# Designing a Minibinder for a PilZ Domain-Containing Protein

The target was a PilZ domain-containing protein from Acidobacteriota.

Target sequence: MTKSRSQLDTSSKQGRQRRRFTRHRTDLPLTVTVLRQDGYVRLQGRCHEVAEAGLGGVISTALVSGEVVSLEFSIPDVSRPLVLRAVVRHRASFVHGFEFIGLSPEQRECILTFARPLPLVP

Starting binder sequence: QKVSKEEWEEIKRRIERIFKKLGDSKEDQEFRKLLIKHYERAVKNPRSFRTLEFLVEQVEKKLAAQ

Modelled complex:
């Protein structure tokens, strides 16, 4: 259950009370792989926001809330791309919010280290 | 992270052309809201420019397919 109120967000809870993790502004190429009837389809996008538990991205094709996808993006100073499973939690046109599924401790640390110097999303 | 003056002027022209094509449908109103939101983000933080550019491209493609 992710509806907890954090003490950091109490005063701004109107549209943002569901944030449990600090979000950071970014801009990375993003590849989304999703299973369709004829196999996997690779879609292009850009990640514009990242947090410990998820990311926001503009994707070339609208996805359906609840879909499980694979997200791929490269973090500076890491030689291999990060490949993560995620669920589509919300969408407005081409703009999507993803929640990560089953991050390893190593993947979580990579994301946190990458995000730390990036600008905060209010 | 730097965005040239020419890139800014071109993205403004692209957004203006999009706005001239959009009507009053729910989908079109959503395109307007998202483009304004991402434009304002890119003004505040040039790091967001490439995401804006990609969003503009997707909206252009959608409109061209109609």
């Amino acid at each position: 259950m992710t509806k907890s109120r954090s003490q950091l967000d109490t005063s701004s809870k109107q549209g943002r009370q569901r944030r449990r993790f600090t979000r950071h502004r970014t801009d990375l190429p993003l590849t989304v792989t999703v299973l369709r009837q004829d196999g996997y389809v690779r879609l292009q996008g850009r990640c514009h926001e990242v947090a410990e538990a998820g990311l926001g991205g503009v994707i070339s094709t609208a996805l359906v809330s609840g879909e499980v996808v694979s997200l791929e993006f490269s973090i500076p100073d890491v030689s291999r791309p990060l490949v993560l499973r995620a669920v589509v939690r919300h969408r407005a046109s081409f703009v999507h919010g993803f929640e990560f599924i089953g991050l390893s401790p190593e993947q979580r640390e990579c994301i946190l280290t990458f995000a730390r110097p990036l600008p905060l999303v209010p | 992270q730097k965005v040239s003056k020419e890139e800014w002027e071109e993205i403004k022209r692209r957004i203006e052309r999009i706005f001239k094509k959009l009507g009053d449908s729910k989908e079109d109103q959503e395109f307007r809201k998202l483009l304004i939101k991402h434009y304002e983000r890119a003004v505040k933080n040039p790091r967001s420019f490439r995401t804006l550019e990609f969003l503009v491209e997707q909206v252009e493609k959608k409109l061209a397919a109609q």

Nothing was measured in the laboratory: all structures and effects on binding are computed predictions.

## 1. E30K + R47H

The modelled interaction became weaker with E30K + R47H. Glu30, in the binder's second helix, had rested against target Ala92 and Ser93, whereas lysine found no lasting contact. In the third helix, Arg47 had lain against target Thr26, and the shorter histidine only grazed Thr26 and Asp27. A new backbone hydrogen bond from binder Arg50 to target Asp27 apparently did not offset these losses. The starting design remained the parent.

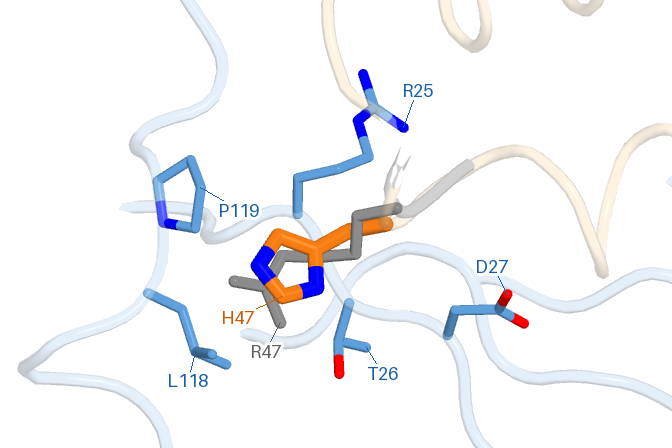
R47H near target Arg25, Thr26 and Asp27, with the old side chain in gray, the new one in orange and target residues in blue. These views use one predicted model apiece and draw its polar contacts as dashes; a bond that most other predictions lack is treated as absent in the text.

## 2. R50E + F54R

R50E + F54R made the modelled interaction much weaker, and the candidate could not be placed reliably on the target. In the parent's third helix, Phe54 covered the target's Gln44, Gly45, Arg46, Val58, Ile59 and Ser60, while Arg50 lay against Asp27 and Arg46. Glycine leaves room for a flat ring to approach a strand closely, so exchanging that ring for a flexible, charged chain was probably costly.

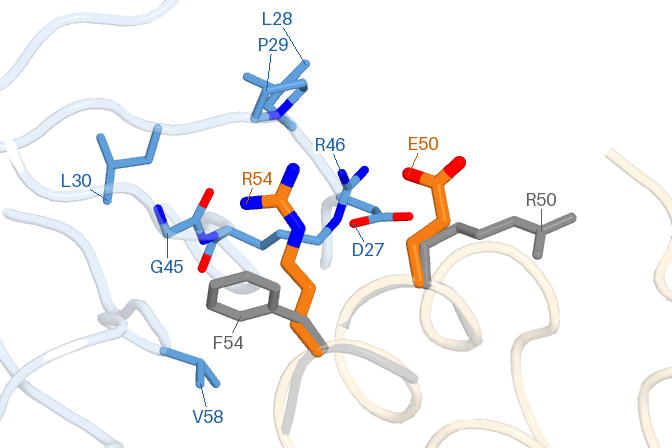
F54R + R50E laid onto the parent's pose, near target Asp27, Gly45, Arg46 and Val58.

## 3. R50P + F54V

With R50P + F54V, the modelled interaction again weakened sharply, leaving no dependable binding geometry. Valine is hydrophobic but probably too small to cover the target surface beneath Phe54. Proline could also have distorted the third helix where Arg50 had met target Asp27 and Arg46, so the two effects could not be separated.

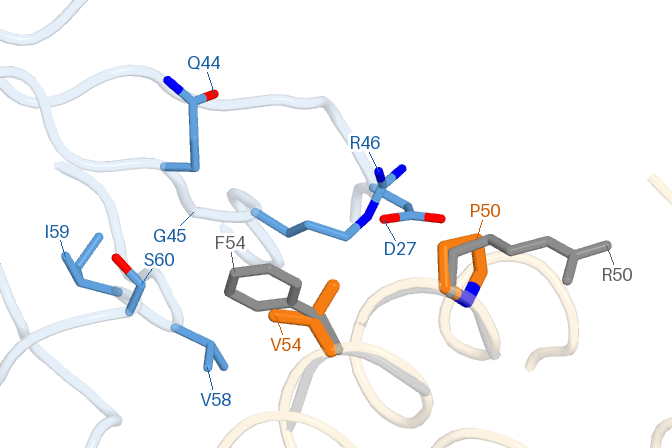
F54V + R50P superimposed on the parent's pose, near target Asp27, Gly45, Arg46 and Val58.

## 4. L34N + N45E

The candidate carrying L34N + N45E had a stronger modelled interaction. Leu34, in the second helix, had leaned on target Ala92 and Val95. Asparagine kept the Val95 contact and hydrogen-bonded to the Ala92 backbone, suggesting that this strand offered a polar partner that leucine could not use. In a binder loop, Asn45 had merely brushed target Arg25 and Pro119, while glutamate settled against the oppositely charged Arg25.

Binder Arg50 and Thr51 also gained backbone hydrogen bonds to target Asp27, although Glu30 lost its packing against target Ser93. Neither replacement was tested alone, and both passed into the new parent.

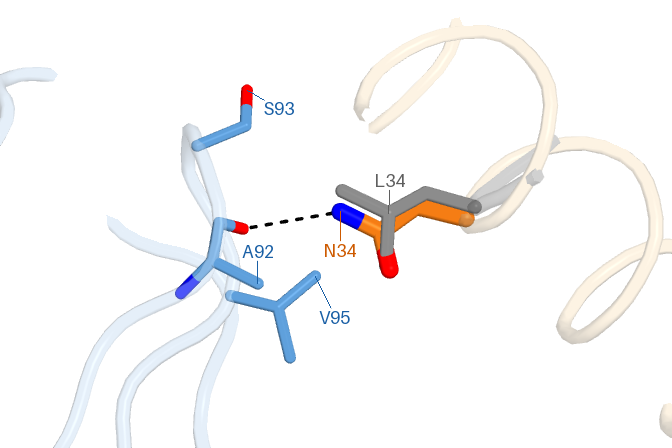
L34N beside target Ala92, Ser93 and Val95.

## 5. R41F + F54E

A large drop in the strength of the modelled interaction followed R41F + F54E, and the complex had no trustworthy arrangement. Arg41, in the second helix, had hydrogen-bonded to target His48 and lain against Arg25 despite their like charges. Phenylalanine could not supply that hydrogen bond. At position 54, glutamate removed the aromatic cover from target Gly45 and Val58, and any attraction to nearby Arg46 was evidently insufficient.

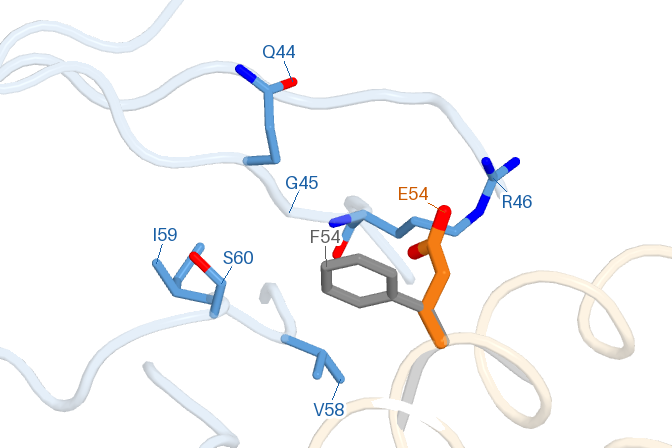
F54E placed on the parent's pose, among target Gln44, Gly45, Arg46 and Val58.

## 6. F31D + F49M

F31D + F49M made the modelled interaction much stronger. Phe31, in the second helix, had rested on target Ser93 and Phe94. Aspartate gave up that packing and formed a hydrogen bond to Ser93, a plausible fit between a short acceptor and a polar loop residue. In the third helix, methionine at 49 only skimmed target Asp27, as phenylalanine had, and binder Phe54 lost contact with target Ile59.

The contacts pointed toward Asp31 as the likelier contributor, though they hardly explained the size of the gain. This candidate became the parent.

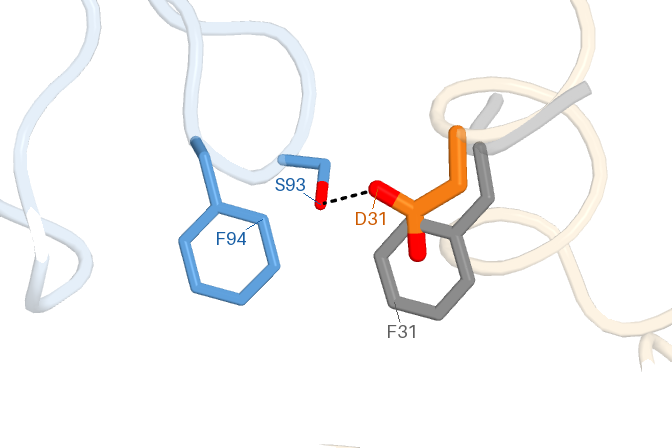
F31D next to target Ser93 and Phe94.

## 7. H38R + R47M

The modelled interaction was essentially unchanged by H38R + R47M. In the second helix, His38 had rested against target His48; arginine hydrogen-bonded to it and reached Val95. Met47 kept the target Pro119 contact that Arg47 made in this parent and added Arg25 and Thr26. However, binder Arg41 lost its hydrogen bond to target His48 and its salt bridge with Glu49, and binder Glu45 left Pro119. Gains and losses may have cancelled, and the parent was retained.

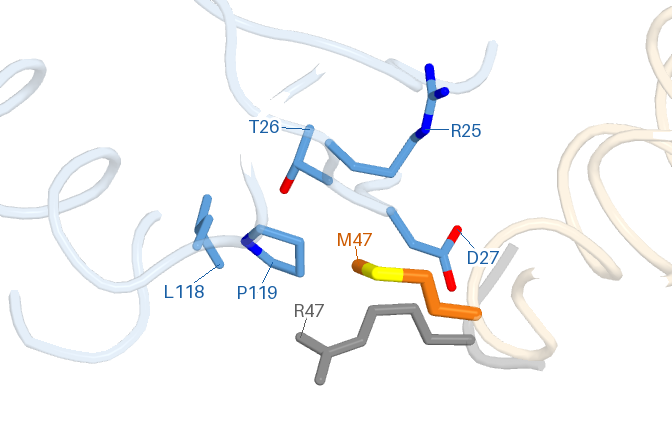
R47M near target Arg25, Thr26 and Pro119.

## 8. R50H + V59Q

R50H + V59Q weakened the modelled interaction. Histidine preserved the backbone hydrogen bond to target Asp27 and the packing against Arg46, while removing a close pairing of positive charges. Further along the third helix, Val59 had nestled against target Phe94, which glutamine scarcely reached. Binder Arg47 and Phe54 also lost contact with target Pro119 and Gln44, respectively. Poorer nonpolar cover of Phe94 was a plausible cause.

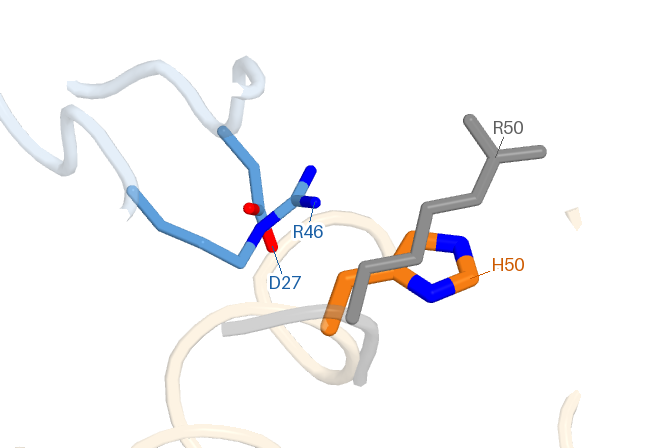
R50H alongside target Asp27 and Arg46.

## 9. E30D + L55F

A weaker modelled interaction resulted from E30D + L55F. In this parent, Glu30 hydrogen-bonded to the backbone of target Ser93; aspartate, shorter by a methylene group, kept only the packing against Ala92. Leu55, in the third helix, had fitted against target Val58 and Phe94, and phenylalanine extended this to Val95. The broader contact brought no net benefit, perhaps because of the lost hydrogen bond or a poorer fit of the rigid ring.

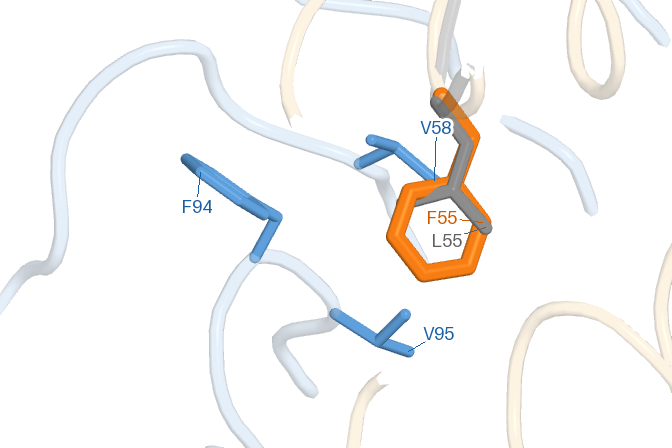
L55F among target Val58, Phe94 and Val95.

## 10. L55F + Q58N

When L55F was paired with Q58N, the modelled interaction became far weaker. Phe55 again added target Val95 to leucine's contacts, and binder Asn58, in the third helix, touched target Ser60 and Phe94 just as glutamine had. These contacts did not explain the decline. Both candidates with Phe55 had lost ground, which cast suspicion on its bulk, although a shorter side chain at 58 may also have fitted less closely.

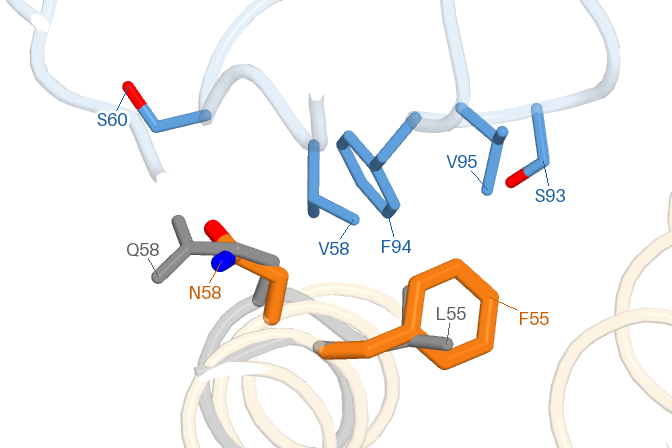
L55F + Q58N near target Val58, Ser60, Phe94 and Val95.

## 11. E27N + S48H

E27N + S48H left the modelled interaction about as strong as the parent's. In the binder's second helix, asparagine turned Glu27's faint contact with target Ser93 into a hydrogen bond. In the third, Ser48 had grazed target Asp27, and histidine instead grazed Thr26 and His48. Binder Arg41 lost its hydrogen bond to target His48, and Glu45 and Arg47 both left target Pro119, possibly offsetting the new bond. Neither replacement was kept.

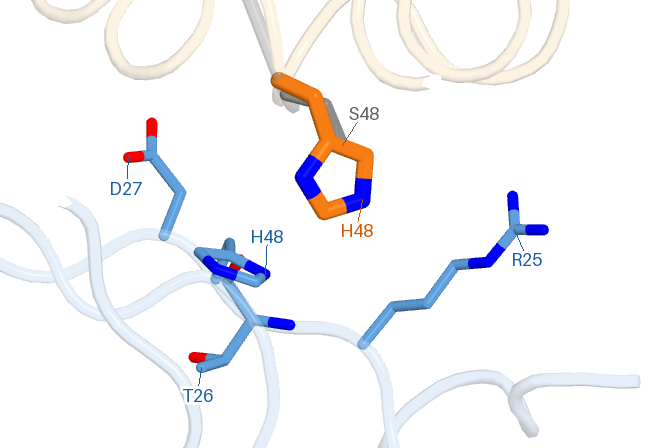
S48H near target Arg25, Thr26, Asp27 and His48.

## 12. E27I + E30R

The modelled interaction lost strength with E27I + E30R. Isoleucine at binder position 27 gave up even the marginal contact with target Ser93. Arg30 lay against target Ala92 and Ser93 but lacked glutamate's hydrogen bond to the backbone. Binder Phe54 regained target Ile59, while Glu45 lost Pro119. Lysine, aspartate and arginine at 30 had now all appeared in poorer candidates, suggesting that both the length and the acidic group of glutamate mattered.

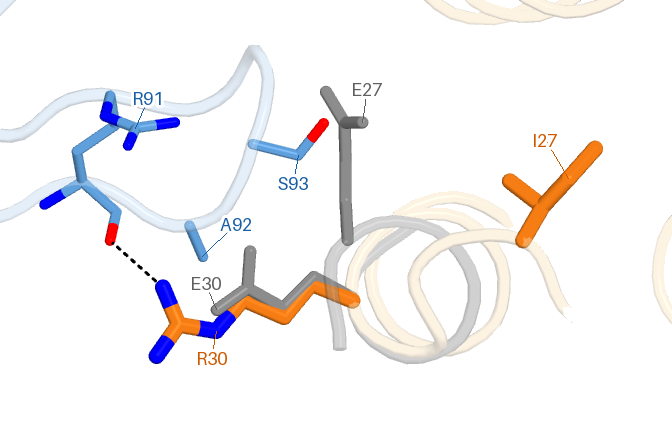
E30R + E27I beside target Arg91, Ala92 and Ser93.

## 13. E40K + M49F

Little changed in the modelled interaction with E40K + M49F, and the parent stayed. Neither glutamate nor lysine at 40, in the second helix, made lasting contact with the target, and the restored Phe49 brushed target Asp27 as methionine had. This indifference supported the inference that Asp31 had supplied most of the gain in candidate 6.

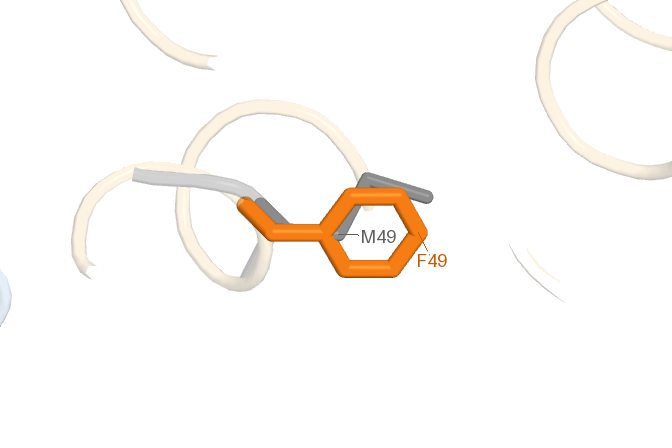
M49F, with no target residue close enough to be drawn.

## 14. M49F + F54L

Combining M49F with F54L greatly weakened the modelled interaction and left the binder's placement uncertain. Since the peripheral M49F had just been tolerated, leucine at 54 was the likely cause. Phe54 had spread over target Gln44, Gly45, Arg46 and Val58, and a branched aliphatic chain apparently could not reproduce that flat contact, despite being hydrophobic.

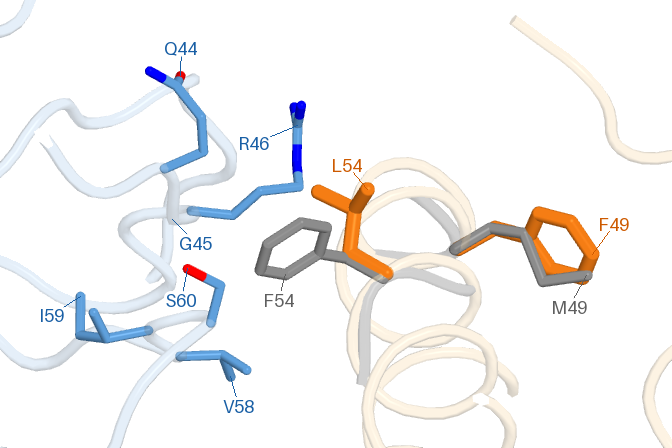
F54L + M49F laid onto the parent's pose, near target Gln44, Gly45, Arg46 and Val58.

## 15. R41Q + R50L

The modelled interaction held roughly steady with R41Q + R50L. Gln41 surrendered arginine's hydrogen bond to target His48 and salt bridge with Glu49, but replaced the like-charge encounter with Arg25 by a hydrogen bond. Leu50 kept the packing against target Arg46, without the charge repulsion, and the backbone hydrogen bond to Asp27. Neither arginine therefore seemed indispensable, although the parent was retained.

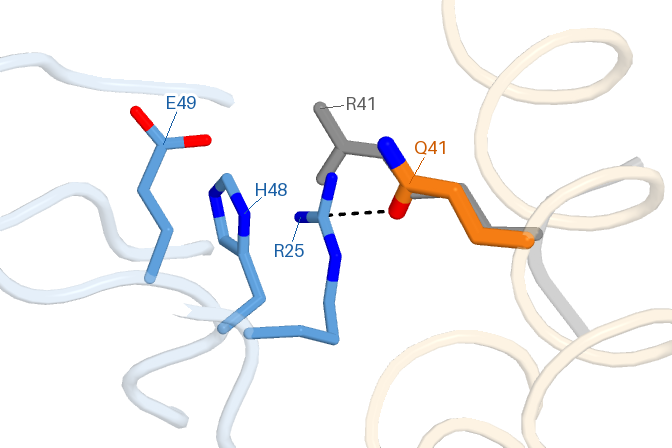
R41Q among target Arg25, His48 and Glu49.

## 16. H38F + E45D

H38F + E45D produced no clear change in the modelled interaction and was not adopted. Phe38 kept histidine's contact with target His48 and added the nonpolar Val58 and Val95. In the binder loop, the shorter Asp45 lost glutamate's contact with target Pro119 and only skimmed Arg25. The effects may have balanced, or both may have been small.

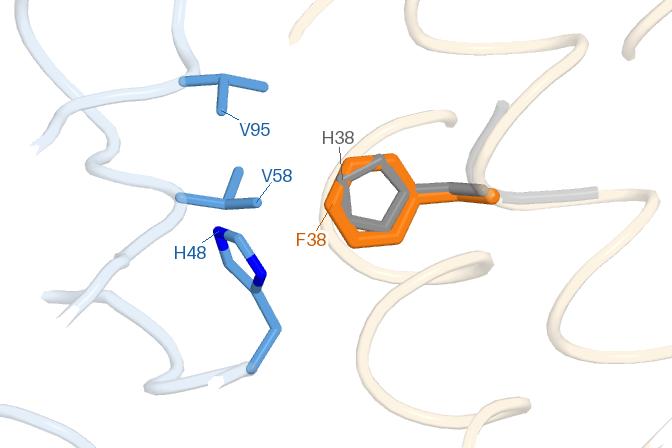
H38F near target His48, Val58 and Val95.

## 17. S48M + Q58M

With S48M + Q58M, the modelled interaction stayed near the parent's level. Binder Met48 reached target Arg25, Thr26 and His48, where serine had only grazed Asp27, but binder Arg41 lost its salt bridge with target Glu49 and Glu45 left Pro119. Met58 preserved glutamine's contacts with target Ser60 and Phe94, suggesting that reach mattered more there than an amide group. The parent again stayed.

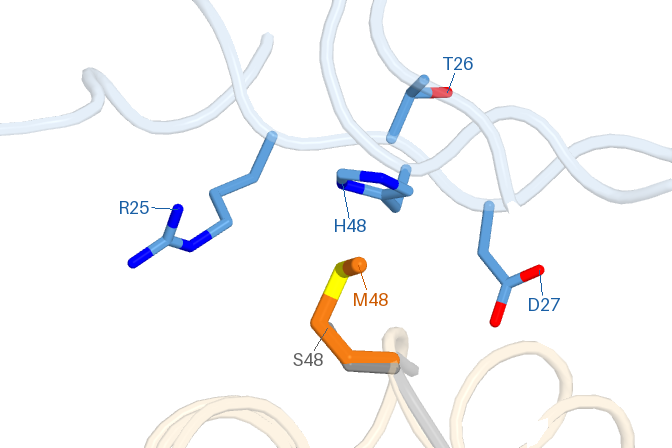
S48M beside target Arg25, Thr26, Asp27 and His48.

## 18. R41H + L55D

The modelled interaction fell steeply with R41H + L55D, and no reliable complex emerged. Aspartate put a charge where Leu55 had met the nonpolar target Val58 and Phe94, a setting in which shedding water would be expensive. Histidine may also have been too short to maintain Arg41's links to target His48 and Glu49. Because those links had been expendable in candidate 15, Asp55 was the stronger suspect.

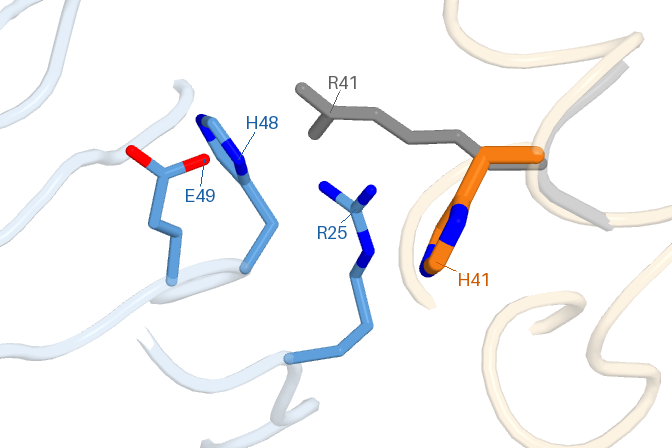
R41H superimposed on the parent's pose, near target Arg25, His48 and Glu49.

## What the predictions favor

The best design was candidate 6, carrying F31D + L34N + N45E + F49M. Its predicted interface was confident, and its modelled interaction was much stronger than that of the starting design.

Final binder sequence: QKVSKEEWEEIKRRIERIFKKLGDSKEDQEDRKNLIKHYERAVKEPRSMRTLEFLVEQVEKKLAAQ

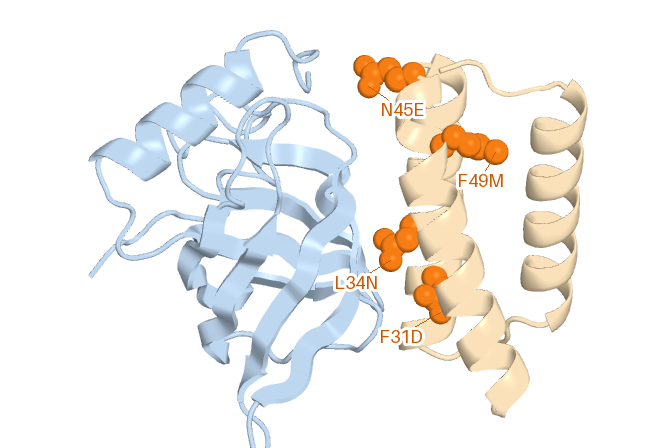
The final complex, with the target in pale blue, the binder in pale orange and side chains that differ from the start as orange spheres.

The predictions favor a largely nonpolar core on the binder's third helix: a flat phenylalanine at 54 over target Gly45 and its neighbors, leucine at 55 against target Val58 and Phe94, and valine at 59 against Phe94. Position 58 appears to suit a long side chain such as glutamine or methionine. Binder Thr51 and the backbone at 50 hold target Asp27 through hydrogen bonds.

Along the second helix, the predictions favor polar partners for target Ala92 and Ser93, namely Glu30, Asp31 and Asn34. Position 41 accepts arginine or glutamine, both able to form hydrogen bonds around target Arg25 and His48. Binder positions 38, 40, 45, 47, 48 and 49 appear more permissive, and extra contacts at 38, 47 or 48 brought no net predicted gain.

These preferences are inferred from paired replacements. They argue against losing the ring at 54, putting a charge or a bulky ring at 55, making 59 polar, shortening 58, or changing the length or charge of Glu30.